The target is a hydrogenase maturation protease from Chloroflexota.

Target sequence: MMVLVIGYGNPLRGDDGAGPVAAQRLAAAGQHPLVDIRACHQLTPELAEPVSRASLVVFIDAAVGGTPGVIAQSEVLPEAPEGIFTHHVTPATLLAAARDLYGACPRGVLLSIHGADFGLGDELSPHVENALPKLIQRAQALIDRELEASKVKAEE

Starting minibinder sequence: DRDDRDDRDDRDDREKRRRLFSAFRDSSENDPVFYIIFYMLSESEESVFKRFSYSFLKRLKDVLSKKAKDDDFKYQVKYLEEILERM

Here is the predicted structure of the unmutated complex.
Amino acid sequence: MMVLVIGYGNPLRGDDGAGPVAAQRLAAAGQHPLVDIRACHQLTPELAEPVSRASLVVFIDAAVGGTPGVIAQSEVLPEAPEGIFTHHVTPATLLAAARDLYGACPRGVLLSIHGADFGLGDELSPHVENALPKLIQRAQALIDRELEASKVKAEE
Amino acid sequence: DRDDRDDRDDRDDREKRRRLFSAFRDSSENDPVFYIIFYMLSESEESVFKRFSYSFLKRLKDVLSKKAKDDDFKYQVKYLEEILERM
Repeated sequence: MMVLVIGYGNPLRGDDGAGPVAAQRLAAAGQHPLVDIRACHQLTPELAEPVSRASLVVFIDAAVGGTPGVIAQSEVLPEAPEGIFTHHVTPATLLAAARDLYGACPRGVLLSIHGADFGLGDELSPHVENALPKLIQRAQALIDRELEASKVKAEE
Repeated sequence: DRDDRDDRDDRDDREKRRRLFSAFRDSSENDPVFYIIFYMLSESEESVFKRFSYSFLKRLKDVLSKKAKDDDFKYQVKYLEEILERM
């Protein structure tokens, strides 16, 4: 059993850096050895390998639109890509890749924080910075719940 | 003559790339494995060596080989074999 956290986005595009920053802070806080935390500029197909070994994957990104600083959480299901000519890997297509390459598909959860500013820059807006502790707390709660569920299952 | 050989090498590379992408037009539009192959082929070889592990590329090749019927993806399998030999 392994929990994988992937915070992704471009840290040079303002609030699009929220995912990687959240991942970096989660990693810096210290985690159980079964928790693997990654910060990436974008999702890429080679991530299908560690995804296939996880029981839970938590994706963290920034969303355009909506009220800045608001956090959304959704379950992610594997989905076929809309076409092979797109160059964008999504949480859903990554889960499908893990399923099709390795025969295993973990539970996927997407945490998105709504950004205020996606212009060129390496800083998060005050809206996102102020909400980042809540984003991290939600990610940590998902991690902790999965680790606890694993202990109960093993004791049975 | 060397100039001619340099031009021919570039033409061969373009033809190889053309073959690598042509198979995807007819049969692979929504398959996650074929999507990954297409994604990888769109990257430079330097990027592939830096980002993709031997184990991932080996798995990709093995799965693609099982899916490949009637030599639909023979160039893609060969490309993966060549990359793996250089790792």

All structures and binding changes here are predicted by a computational model, not measured.

## Mutant 1: positions 24, 30 and 51

The starting binder, our first template, receives three mutations: phenylalanine 24 to leucine, asparagine 30 to glycine and arginine 51 to lysine. Predicted affinity is far lower. Leu24 loses hold of target Ile84, Gly30 lacks asparagine's hydrogen bond to the target's Pro81 backbone, and Lys51, though still positive, gives up the salt bridge to target Glu46. Any of these losses could be responsible, and the template stays.

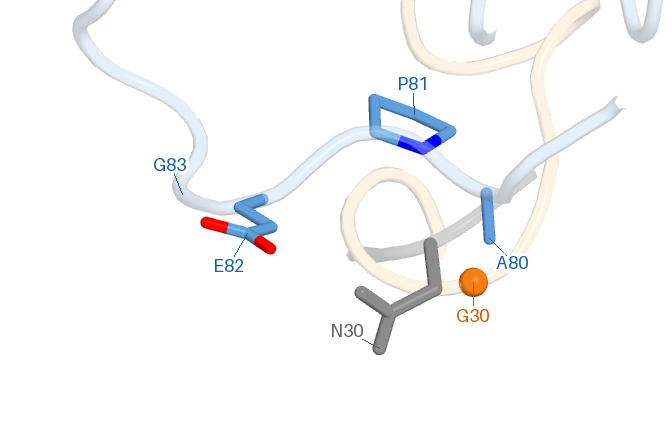
Asparagine 30 (old side chain, gray) to glycine (new residue, orange), beside target Ala80 to Gly83 (blue). Here and below, any dashes link polar atoms that lie close in one sampled model; only those that persist from model to model count as bonds in the text.

## Mutant 2: positions 34, 35 and 60

Changing phenylalanine 34 to leucine, tyrosine 35 to glutamate and leucine 60 to proline ranks far worse, and the model cannot place the binder reliably. The template's Tyr35 lies against target Pro81, Ile84 and Val89, a nonpolar patch ill suited to a charge. Proline may also disrupt the binder's fourth helix.

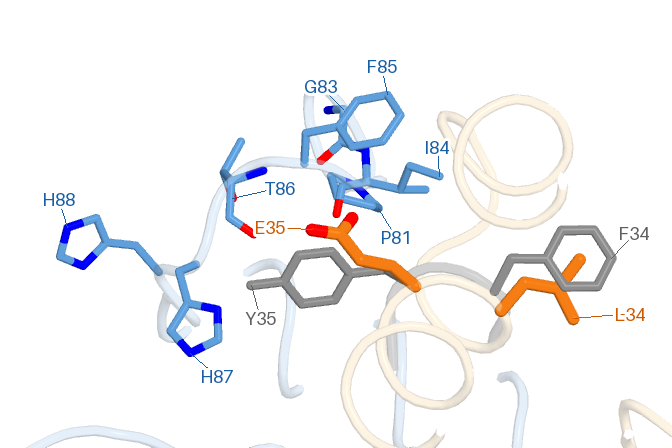
Tyrosine 35 to glutamate and phenylalanine 34 to leucine, overlaid on the template's pose near target Pro81, Ile84 and His88.

## Mutant 3: positions 35, 38 and 51

Tyrosine 35 to glutamate, phenylalanine 38 to leucine and arginine 51 to glutamate are together predicted to weaken binding greatly. The binder's placement is again uncertain. Besides charging position 35, this mutant removes the ring that meets target Ile84 and Phe85, and its Glu51 would probably repel target Glu46.

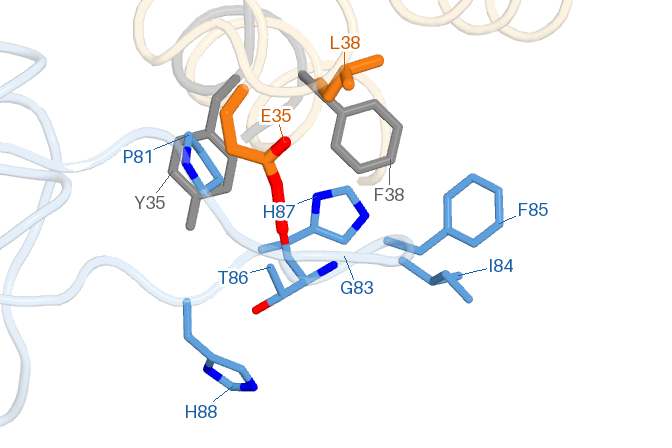
Tyrosine 35 to glutamate and phenylalanine 38 to leucine, near target Pro81, Ile84 and Phe85.

## Mutant 4: positions 29 and 59

With glutamate 29 to asparagine and arginine 59 to proline, predicted affinity decreases. Binder position 29 only grazes the target either way. Arg59, however, touches target Leu101 and Tyr102 and hydrogen-bonds to the Leu101 backbone. Proline keeps only the Tyr102 contact and may strain its helix.

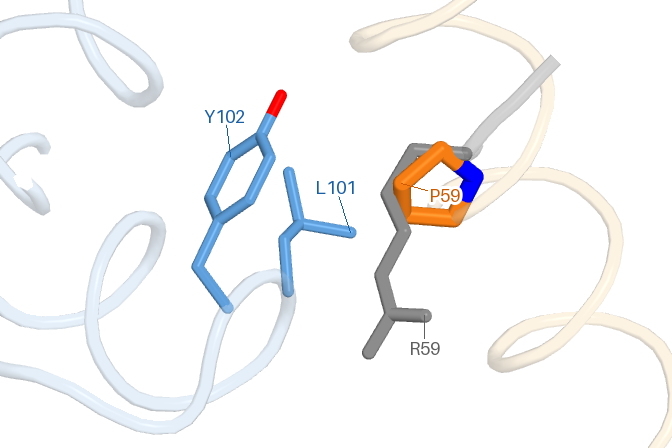
Arginine 59 to proline, beside target Leu101 and Tyr102.

## Mutant 5: positions 38 and 56

Mutating phenylalanine 38 to leucine and phenylalanine 56 to leucine makes the binder much less likely to bind, by the model, and no dependable complex emerges. The template's Phe38 covers target Ile84 and Phe85, while its Phe56 spans target Pro45, Glu46 and Leu101. Leucine is also hydrophobic, but may be too small to replace a broad, flat ring.

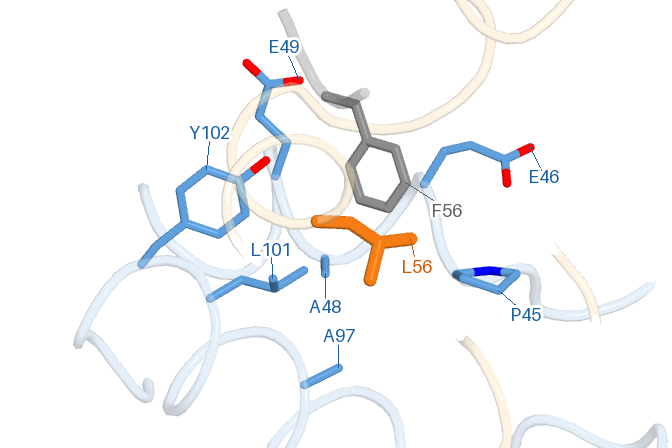
Phenylalanine 56 to leucine, overlaid on the template's pose near target Pro45, Glu46 and Leu101.

## Mutant 6: positions 35 and 38

For tyrosine 35 to phenylalanine with phenylalanine 38 to tyrosine, predicted affinity is higher. Phe35 gives up a hydrogen bond to the target's His88 backbone, but retains Pro81, Ile84 and Val89 and adds Thr86 and Thr93. Without its hydroxyl, the ring may settle more snugly. Binder Tyr38 preserves the contacts with target Ile84 and Phe85. Neither mutation is tested alone, and both enter the template.

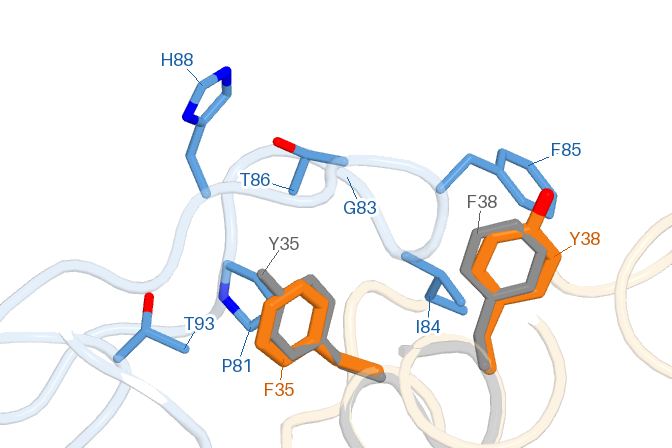
Tyrosine 35 to phenylalanine and phenylalanine 38 to tyrosine, with target Pro81, Ile84, Phe85, Thr86 and Thr93.

## Mutant 7: positions 29 and 59

Glutamate 29 to tyrosine with arginine 59 to leucine ranks worse than the new template. Tyr29 gains contact with target Ile84 and Phe85, and Leu59 still meets target Leu101 and Tyr102. As with proline, though, the hydrogen bond to the Leu101 backbone disappears, as does one between binder Ser55 and target Glu49. Added nonpolar contact apparently fails to compensate.

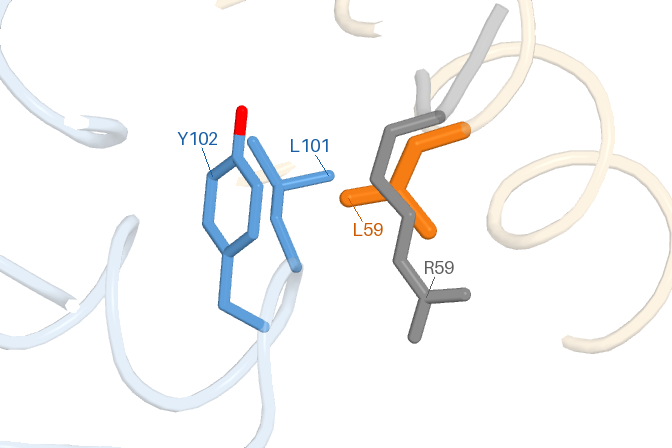
Arginine 59 to leucine, beside target Leu101 and Tyr102.

## Mutant 8: positions 38, 39 and 56

Predicted affinity decreases sharply with tyrosine 38 to isoleucine, tyrosine 39 to methionine and phenylalanine 56 to isoleucine. The model finds no convincing arrangement. Three interface rings vanish together, including Tyr39, which bridges target Pro45, His87 and Val89. Aliphatic side chains probably cover these surfaces less well.

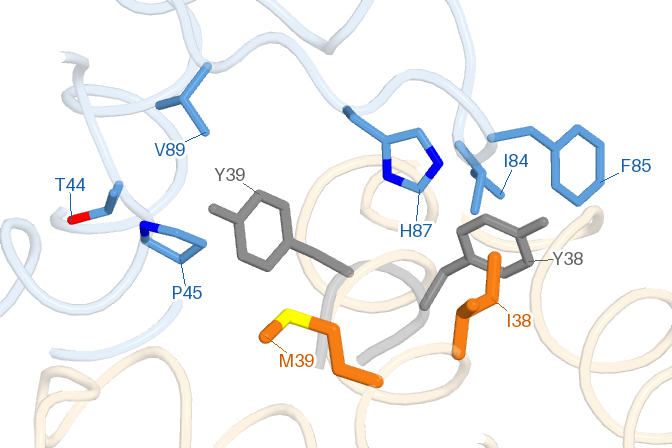
Tyrosine 39 to methionine and tyrosine 38 to isoleucine, overlaid on the template's pose near target Pro45, Ile84, Phe85 and His87.

## Mutant 9: positions 36 and 56

Isoleucine 36 to valine with phenylalanine 56 to isoleucine ranks far worse and leaves the complex unresolved. Both original residues touch target Pro45 and Leu101, so shrinking them together could leave a gap over this hydrophobic patch.

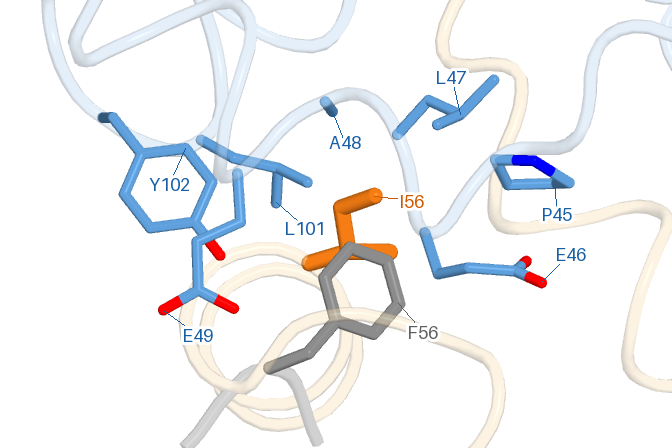
Phenylalanine 56 to isoleucine, overlaid on the template's pose near target Pro45, Glu46 and Leu101.

## Mutant 10: positions 30, 51 and 56

After asparagine 30 to methionine, arginine 51 to leucine and phenylalanine 56 to tryptophan, predicted affinity is much lower, with no trustworthy placement. The new side chains cannot reproduce Asn30's hydrogen bonds to the target's Pro81 and Glu82 backbone, or Arg51's salt bridge to target Glu46. Trp56 remains aromatic but may be too bulky.

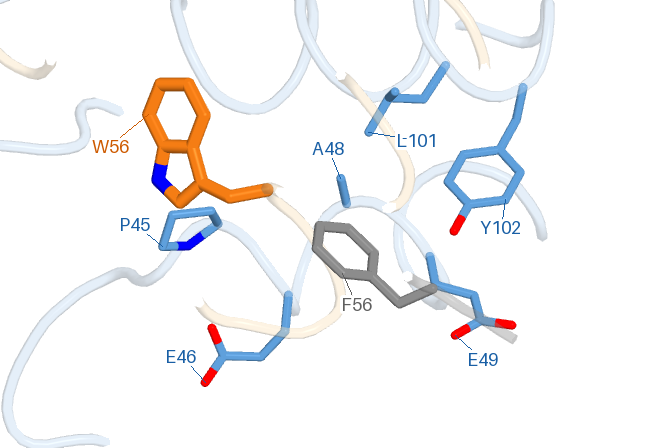
Phenylalanine 56 to tryptophan, overlaid on the template's pose near target Pro45, Glu46 and Leu101.

## Mutant 11: positions 33, 42 and 51

The combination of valine 33 to phenylalanine, serine 42 to tyrosine and arginine 51 to histidine is predicted to weaken binding severely. The model cannot settle on a complex. Val33 skims target Asp100 and Leu101, and Ser42 touches target His87, so large rings might crowd both sites. Histidine, shorter and mostly neutral, is unlikely to preserve the salt bridge.

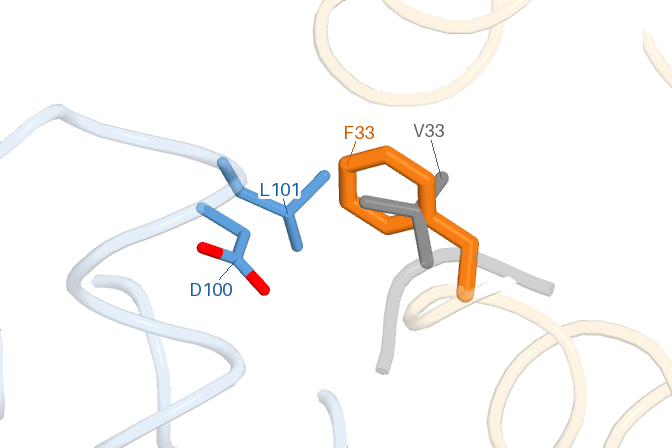
Valine 33 to phenylalanine, beside target Asp100 and Leu101.

## Mutant 12: positions 34 and 36

With phenylalanine 34 to tryptophan and isoleucine 36 to tyrosine, the binder is far less likely to bind, by the model, and its position is uncertain. The template's Phe34 already rests against target Ile84, and its Ile36 against target Pro45 and Leu101. Larger side chains may simply not fit.

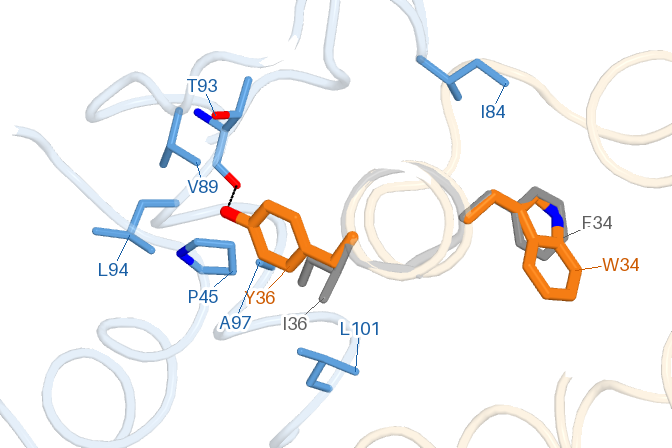
Isoleucine 36 to tyrosine and phenylalanine 34 to tryptophan, near target Pro45, Ile84 and Leu101.

## Mutant 13: positions 32, 51 and 55

Proline 32 to aspartate, arginine 51 to threonine and serine 55 to arginine give a far lower predicted affinity and no reliable structure for the complex. Asp32 would bring negative charge to proline's nonpolar contact with target Pro81 and Ala96, near target Asp100. Thr51 cannot form a salt bridge, and Arg55 replaces a compact hydrogen-bond partner of target Glu49.

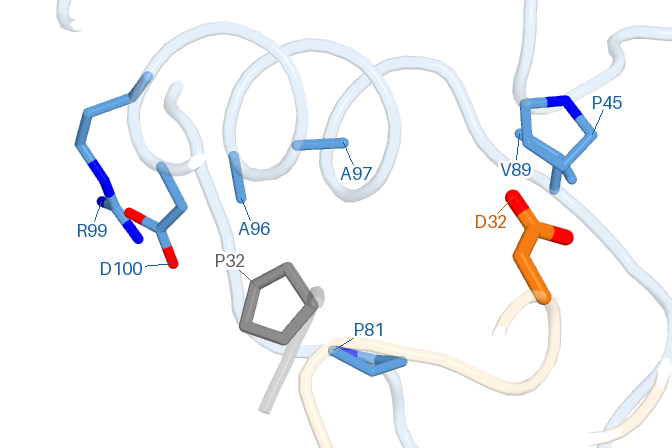
Proline 32 to aspartate, overlaid on the template's pose near target Pro81, Ala96 and Asp100.

## Mutant 14: positions 18, 28 and 52

With arginine 18 to lysine, serine 28 to alanine and phenylalanine 52 to tryptophan, predicted affinity increases. Binder positions 18 and 28 make no lasting target contact before or after. In its loop, Phe52 touches only target Glu46, whereas Trp52 also reaches target Pro45 and hydrogen-bonds to Glu46, as its ring NH allows. Binder Arg51 gains a hydrogen bond to target Thr44 too. Tryptophan is the likeliest cause, although it is not tested alone. All three mutations join the template.

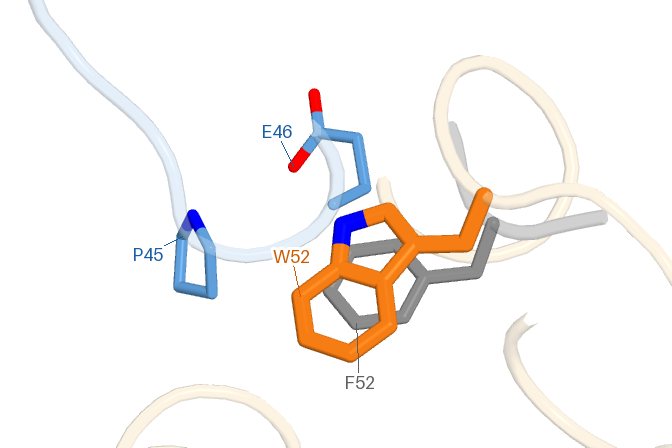
Phenylalanine 52 to tryptophan, beside target Pro45 and Glu46.

## Mutant 15: positions 31, 38 and 51

The mutant carrying aspartate 31 to serine, tyrosine 38 to leucine and arginine 51 to leucine ranks far worse. Ser31 removes a likely repulsion from target Asp100, but Leu38 loses target Phe85, and Leu51 forfeits both the Thr44 hydrogen bond and the Glu46 salt bridge. These losses probably outweigh any relief.

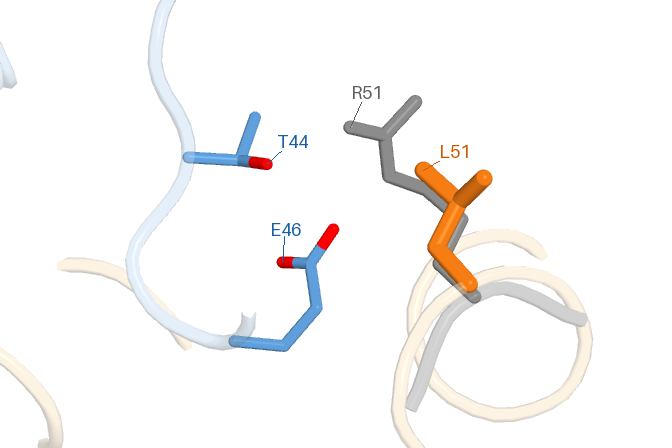
Arginine 51 to leucine, beside target Thr44 and Glu46.

## What the predictions favor

The best design is mutant 14, which also carries the mutations of mutant 6. It ranks far better than the starting binder, and its interface is predicted with confidence.

Final sequence: DRDDRDDRDDRDDREKRKRLFSAFRDSAENDPVFFIIYYMLSESEESVFKRWSYSFLKRLKDVLSKKAKDDDFKYQVKYLEEILERM

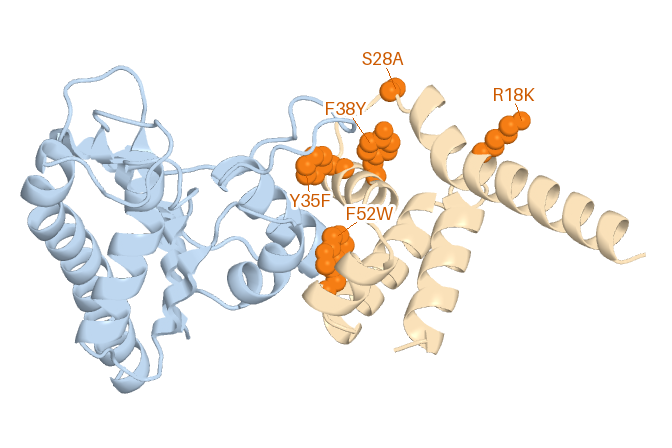
The final complex, with the target pale blue, the binder pale orange and side chains that differ from the start as orange spheres.

The predictions favor aromatic rings along the target loop from Pro81 to Val89: phenylalanine at binder positions 24 and 35, and tyrosine at 38 and 39. Beside target Pro45 and Leu101, they favor closely fitting hydrophobic residues, with binder Ile36 and Phe56 retained and tryptophan at 52.

Polar contacts complete the modelled interface. Binder Arg51 and Trp52 engage target Glu46, Ser55 meets target Glu49, and Asn30 and Arg59 bond to the target backbone.

Since every mutant combines changes, individual preferences remain inferences. The predictions argue against replacing Arg51 or Arg59, putting acids at binder positions 32 or 35, trading interface rings for aliphatic side chains, adding bulk at 33, 36 or 56, and introducing proline into the fourth helix.